Side-chain changes in a minibinder against an Erysipelothrix response regulator

The target was a response regulator transcription factor from Erysipelothrix, and the sequence used may be just one domain of it. The site spanned several helices and a loop, mixing acidic side chains with nonpolar ones.

Target sequence: MKILVIEDDPHIRTMVVQTLTDQGYETDSAYDGQMGADAIELNAYNLIILDVMLPIHTGYDLMPMIKDYNIPVLMLTALDSIQDKIAAYDLGVEDYLTKPFETPELLARVKVILRRYHKEAEQMQYYHLNIDTLASTVTIAGEVISLTPMEYRLLLFLIENTGIALSRDYLLEQIWGGEHTETRTLDLHIQRLRKKLQLERNIRTIFKFGYILDKSV

Starting minibinder, 70 residues: SVEAERRRLERRFRRARRFFRFYQRELRKHRRAGRGDSPKGRRAEELVAYDSRELAQARADLERFLAANR

This is the structural model for those sequences.
């Protein structure tokens, strides 16, 4: 799931981006409406978090443009009157969140919106693993397993390529972009996945080449 | 670099043009619905004026740069 944060206050923008990234969401940010519009034209987003009080083109001004893309919007606002809330819903926002807010409140609203819009998002299964791509979670027998964002991204890539031998260089490029990343970083992430997910027999090392995730039966 | 500055000026121009064209269409839409004097119609008119000035400035800056770097 990919989220765009449009917020001109650098402290709020950083906090929101960090909060979402820690939950495993791919997150882009923009500090004004022009940068936000560029991002929307170049990327597919599942949710936009949009501040009302942006310079020049306010969050309200941007809503008609955003509406054409059919992307749900969570609006951030310091305005809390009943009239302001009605105005936000009339513009077609999915929900709003008043400032100041707590990070658990932000996350709760994000998860509700994403479930509503993507509730048929792909559920993946591999042996004992259940993967909810909407929530970016992995469960074993109903119990959630804590993965870092990079561990989760690596797992999904392996599952999408089951039965295919993947070189270390290819994995480094696809997962970390290839820049300044050593093969030791990849090898450590593979070891963590094996242990956390009980995949020691499923993720096989191909000597001097890379890794393969065996096909499920 | 000269190439990086050209790209920056072209981006500014394209951004200004996009917003100007968008709010110009929004203003026409409100006027056709008889809502030109509504708060939304007046805001669209305000943004058309702002984005028109920004577009003119972005065009002038780009043209000046291209002339100086032929």
């Amino acid at each position: 799931m990919k989220i765009l944060v449009i917020e001109d206050d650098p402290h709020i923008r950083t906090m929101v981006v960090q909060t979402l990234t820690d939950q495993g969401y791919e997150t882009d940010s923009a500090y004004d409406g022009q940068m936000g519009a560029d991002a929307i034209e170049l990327n597919a987003y599942n949710l936009i978090i949009l501040d009302v009080m942006l310079p020049i083109h306010t969050g309200y001004d941007l809503m008609p443009m955003i509406k054409d893309y059919n992307i749900p919007v969570l609006m951030l606002t310091a305005l809390d009157s009943i009239q302001d809330k009605i105005a936000a819903y009339d513009l077609g926002v999915e929900d709003y969140l008043t400032k100041p807010f707590e990070t658990p409140e932000l996350l709760a609203r994000v998860k509700v919106i994403l479930r509503r819009y993507h509730k048929e998002a792909e559920q993946m299964q591999y042996y004992h693993l259940n993967i909810d791509t909407l929530a970016s979670t992995v469960t074993i027998a109903g119990e959630v397993i804590s993965l870092t964002p990079m561990e989760y991204r690596l797992l999904l890539f392996l599952i999408e390529n089951t039965g295919i031998a993947l070189s270390r260089d290819y994995l480094l490029e696809q997962i970390w972009g290839g820049e300044h990343t050593e093969t030791r970083t990849l090898d450590l992430h593979i070891q963590r996945l094996r242990k956390k997910l009980q995949l020691e027999r499923n993720i096989r090392t191909i000597f001097k080449f890379g890794y393969i995730l065996d096909k499920s039966v | 670099s000269v190439e990086a500055e050209r790209r920056r000026l072209e981006r500014r121009f394209r951004r200004a043009r996009r917003f100007f064209r968008f709010y110009q269409r929004e203003l026409r839409k409100h006027r056709r619905a008889g809502r030109g004097d509504s708060p939304k119609g007046r805001r669209a008119e305000e943004l058309v004026a702002y984005d028109s000035r920004e577009l003119a400035q972005a065009r002038a800056d780009l043209e000046r740069f291209l002339a100086a770097n032929r």

Every structure and binding effect described here was predicted by computation rather than measured.

At the start, the binder's first helix paired R15 with target D38, and R18 with target D38 and E41. Binder F19 sat among target G33, Q34, A37, H57, L62 and M65, while binder F22 covered target P64 and M65. From the second helix, R43 formed a salt bridge with target D61. All substitutions below were in the binder, and each candidate was built from and compared with the reference, meaning the best design up to that point.

The first candidate combined K40R and A44Y, and predicted affinity increased. Both positions lay on the second helix. K40 had only grazed target L91, whereas arginine formed a salt bridge with target D61. Tyrosine just reached target P64, where alanine had made no steady contact. Either substitution could have been responsible, and both entered the reference.

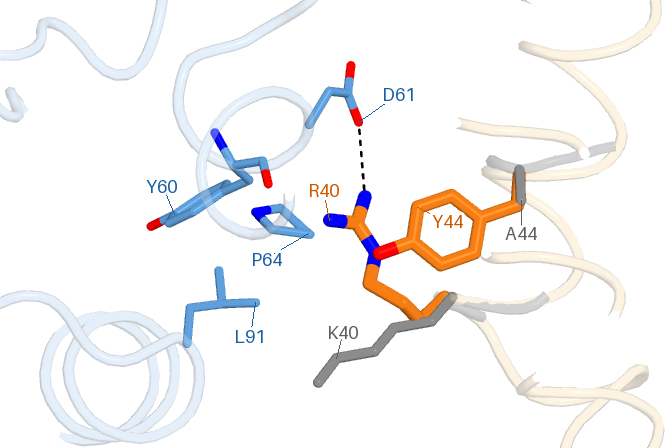
K40R and A44Y near target Y60, D61, P64 and L91, with old side chains gray, new ones orange and target residues blue. Only one of the repeated predictions is pictured each time, with dashes for its possible hydrogen bonds; the text counts only contacts that most of the models share.

R11Q left predicted affinity about the same. Arginine and glutamine both merely brushed target D38, suggesting that charge mattered little at this peripheral spot on the first helix. The reference kept R11.

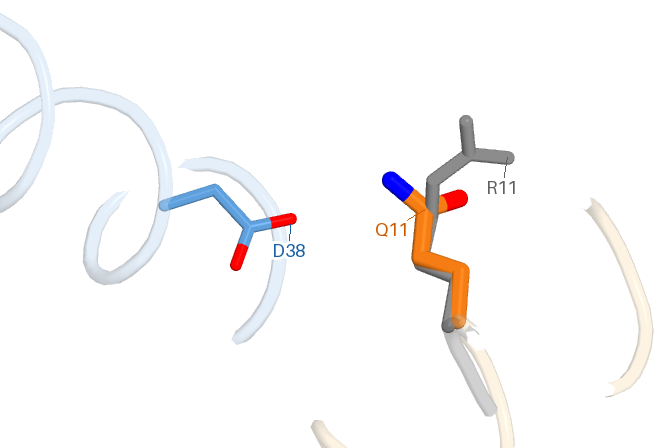
R11Q beside target D38.

With F19Y and Y44K, predicted affinity decreased sharply. The binder could not be placed reliably, so there were no new contacts to inspect. The snug, largely nonpolar surroundings of F19 may have had no room for a hydroxyl, but losing the ring at position 44 could also have contributed. Neither substitution was kept.

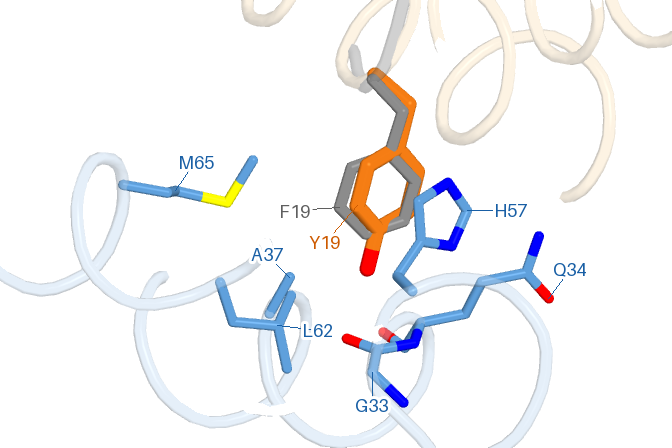
F19Y, overlaid on the reference pose, among target G33, Q34, A37, H57, L62 and M65.

Pairing F22R with Y44L caused a large decrease in predicted affinity. Arginine stayed against target P64, hydrogen-bonded to its backbone and paired with target D68, but gave up phenylalanine's contact with target M65. Leucine lost tyrosine's light touch on target P64, and binder R18 also shed contacts. The new salt bridge apparently could not offset these losses, and the candidate was dropped.

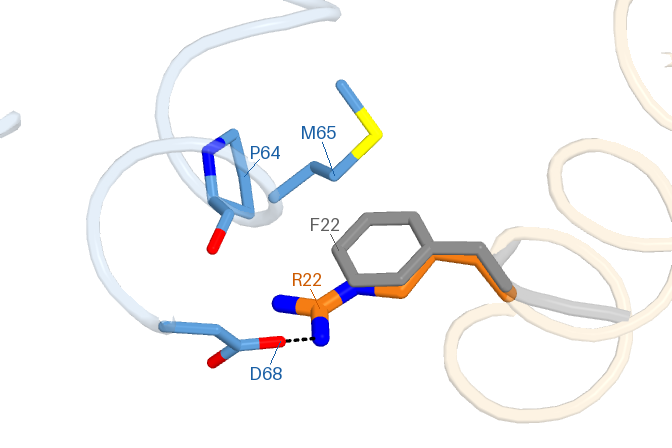
F22R with target P64, M65 and D68.

Predicted affinity decreased with R11A and R40E, so the reference stood. Neither new side chain held a steady contact. Since position 11 had already tolerated losing its charge, the likelier cause was R40E, which replaced the salt-bridge partner of target D61 with a like charge.

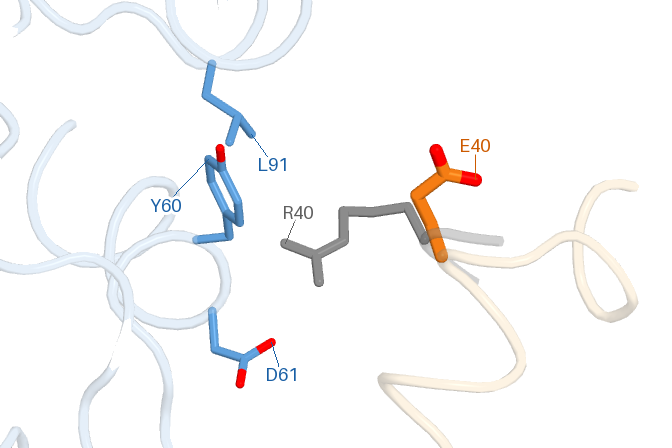
R40E near target Y60, D61 and L91.

Next came F22M with R40K, for which predicted affinity decreased greatly. Methionine still lay against target P64 and M65, while lysine traded the salt bridge with target D61 for a faint contact with target L91. Binder R18 and F19 lost some contacts too. A more flexible side chain at 22 and the missing bridge were both plausible costs, and both substitutions were discarded.

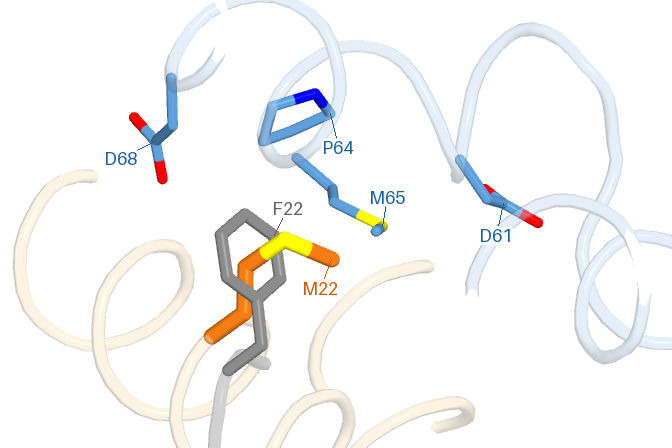
F22M beside target D61, P64, M65 and D68.

F22K together with E26I decreased predicted affinity. Lysine retained the contacts with target P64 and M65 and added a salt bridge to target D68. Isoleucine, a turn along the first helix, settled against target P64, which glutamate had only skimmed. However, binder R18 shifted from target Q34, A37 and D38 toward target M65 and Y69. The contacts gave no clear explanation for the decrease, and the reference was retained.

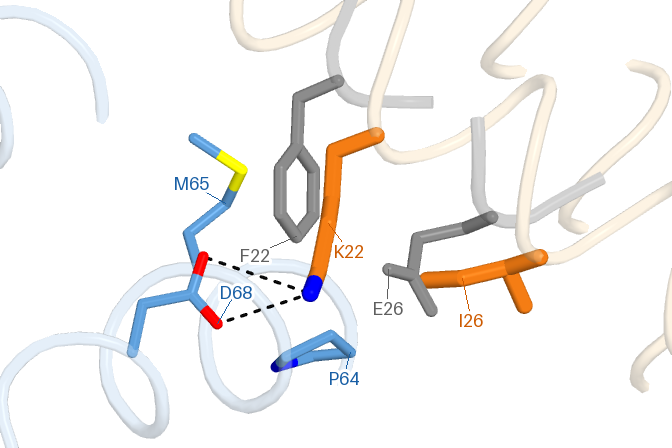
F22K and E26I with target P64, M65 and D68.

For R40E plus R43M, the decrease in predicted affinity was large. No dependable binding arrangement emerged. Both arginines had paired with target D61, and R43 had also hydrogen-bonded to the backbone of target I56. Removing both positive charges and adding a negative one probably left the second helix poorly matched to that aspartate. Both arginines stayed in the reference.

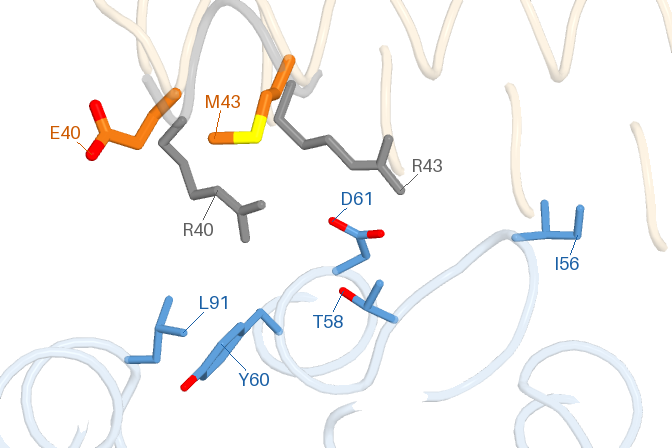
R43M and R40E, overlaid on the reference pose, near target I56, T58, Y60, D61 and L91.

The candidate carrying R18Q and Y50F showed a steep decrease in predicted affinity and was set aside. R18 had bridged target D38 and E41 and bonded to the backbone of target Q34, but the shorter, neutral glutamine only grazed target M65. On the second helix, phenylalanine rested on target I56 as tyrosine had. That pointed to R18Q as the main cost, though it was not tested alone.

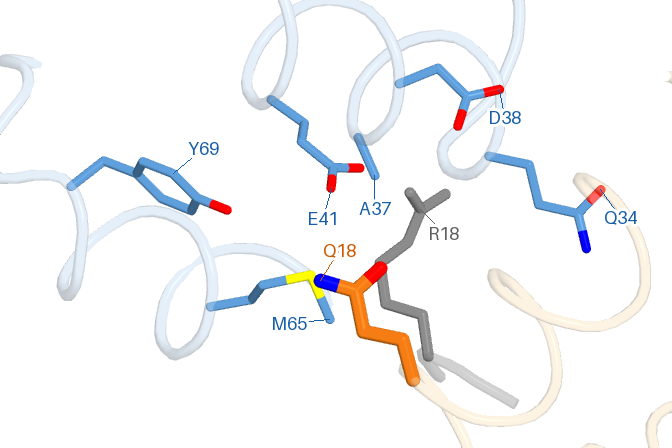
R18Q among target Q34, A37, D38, E41, M65 and Y69.

E3D with F22R made little difference to predicted affinity and was not adopted. Position 3, at the start of the first helix, had no steady target contact either way. Arginine at 22 exchanged nonpolar packing for a salt bridge with target D68, seemingly an even trade. This suggested that Y44L had accounted for much of the earlier loss alongside F22R, although the arginine sat differently in the two candidates.

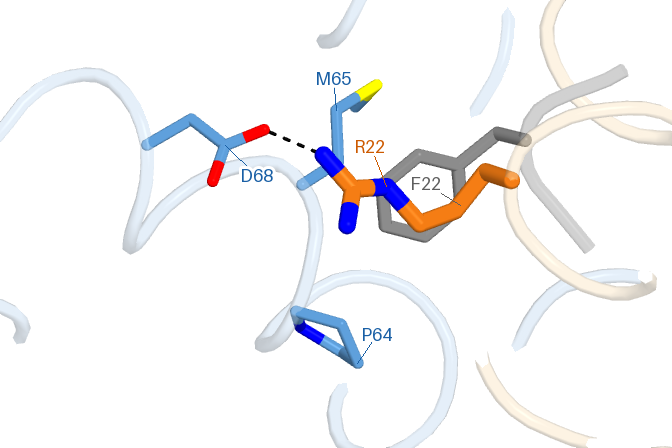
F22R beside target P64, M65 and D68.

F22I on its own increased predicted affinity and was carried forward. Isoleucine kept the contact with target M65 but left target P64, against which binder E26 and Y44 now packed. Binder R18 gained a hydrogen bond to target Y69 while losing its links to target Q34 and D38. A smaller nonpolar side chain may have let the neighbouring binder residues settle closer to the proline.

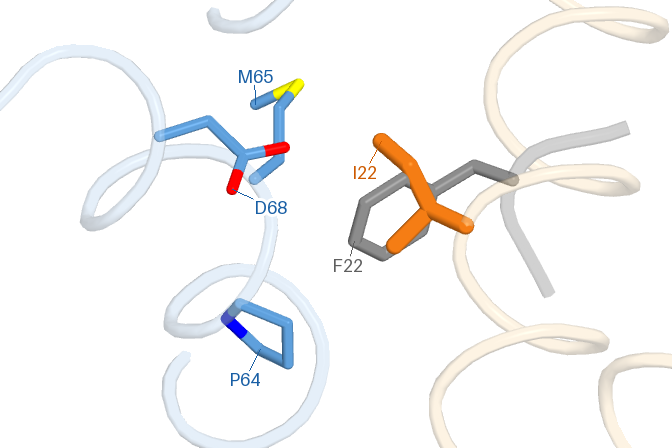
F22I near target P64, M65 and D68.

Predicted affinity decreased heavily when R18Q was combined with R43Y, and the reference stayed unchanged. The binder's position on the target became uncertain. R18 had been holding target E41 and Y69, and R43 target D61 and the I56 backbone. Each helix therefore probably lost a charged anchor, though the two effects could not be separated.

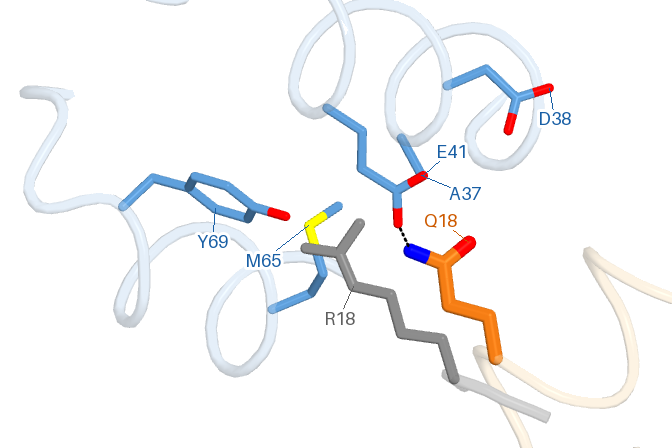
R18Q with target A37, D38, E41, M65 and Y69.

The single substitution L47H produced a large decrease in predicted affinity. Leucine, on the second helix, had rested against target D61. Histidine kept that contact, added a hydrogen bond to it and reached target H57. Meanwhile, among other shifts, binder D51 lost its hydrogen bond to target H57 and binder F19 left target M65. Burying a polar ring and disturbing its neighbours may have cost more than the new bonds returned, and L47 was kept.

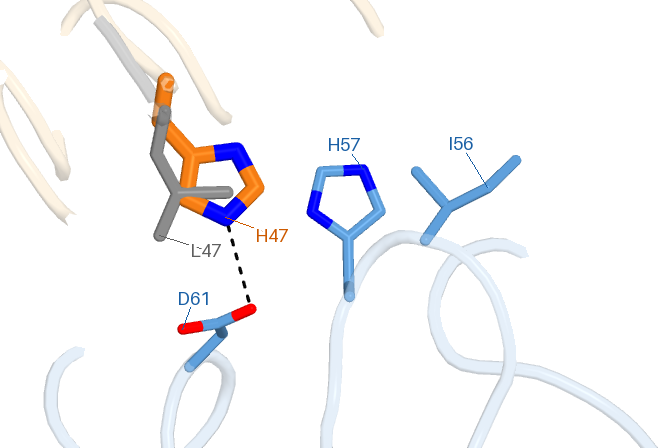
L47H beside target I56, H57 and D61.

With I22L and R40F, predicted affinity increased, making this candidate the reference. Leucine touched target P64 as well as M65, and phenylalanine gave up the salt bridge with target D61 to lie against target L91, a natural nonpolar partner. Binder R18 left target Y69 and regained target Q34 and D38. Better packing at either position could explain the gain, and the bridge from position 40 appeared dispensable with binder R43 still present.

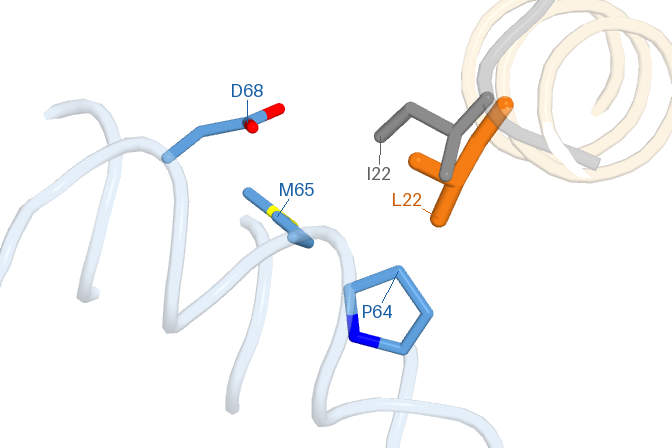
I22L with target P64, M65 and D68.

F19S decreased predicted affinity by a wide margin and was rejected. The phenyl ring had contacted target G33, Q34, A37, H57 and L62, whereas serine scarcely reached target H57. This substitution isolated position 19, and the small polar side chain most likely left the ring's space unfilled.

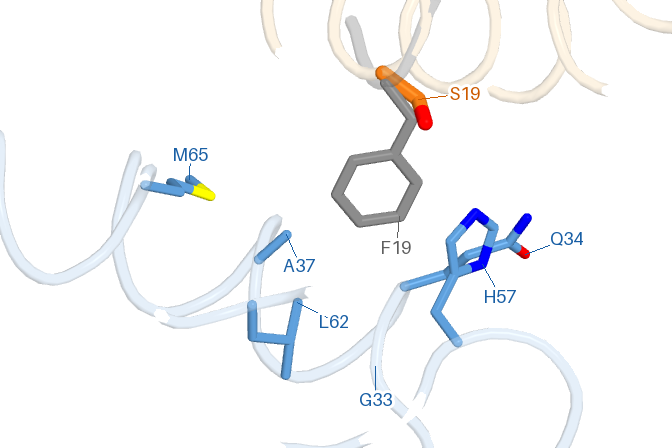
F19S among target G33, Q34, A37, H57, L62 and M65.

The best design overall was the candidate that introduced I22L and R40F. It differed from the start by F22L, K40F and A44Y, with much higher predicted affinity and a confidently modelled interface.

Final sequence: SVEAERRRLERRFRRARRFFRLYQRELRKHRRAGRGDSPFGRRYEELVAYDSRELAQARADLERFLAANR

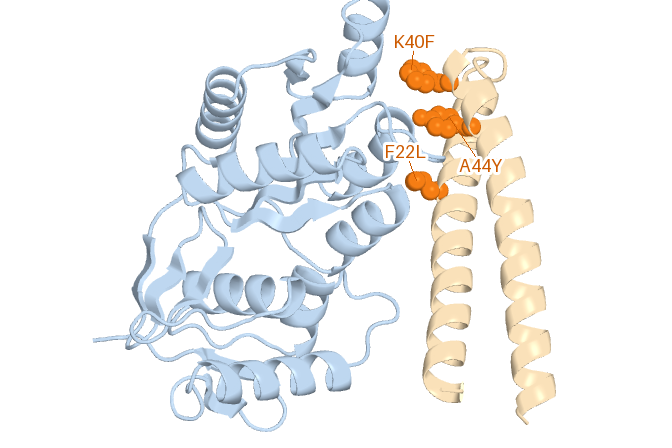
The whole final complex, with the target pale blue, the binder pale orange and the side chains from F22L, K40F and A44Y as orange spheres.

For this target, the predictions favored a nonpolar centre flanked by arginines. On the binder's first helix, that meant phenylalanine at 19, leucine or isoleucine at 22 against target M65, and arginine at 18 facing target D38 and E41. On the second, it meant arginine at 43 and leucine at 47 against target D61, with phenylalanine at 40 on target L91 and tyrosine at 44 on target P64. Support for positions 18, 40, 43 and 44 came only from paired substitutions. Binder R15, Y23, R25, E26, Y50 and D51 completed the modelled interface, but none was tested alone.

The predictions disfavored serine at 19 and histidine at 47, along with every candidate that removed R18, R43 or Y44 or put glutamate at 40. Extra salt bridges or hydrogen bonds did not by themselves increase predicted affinity, and no candidate that reached for target D68 with a positive charge at 22 improved on its reference.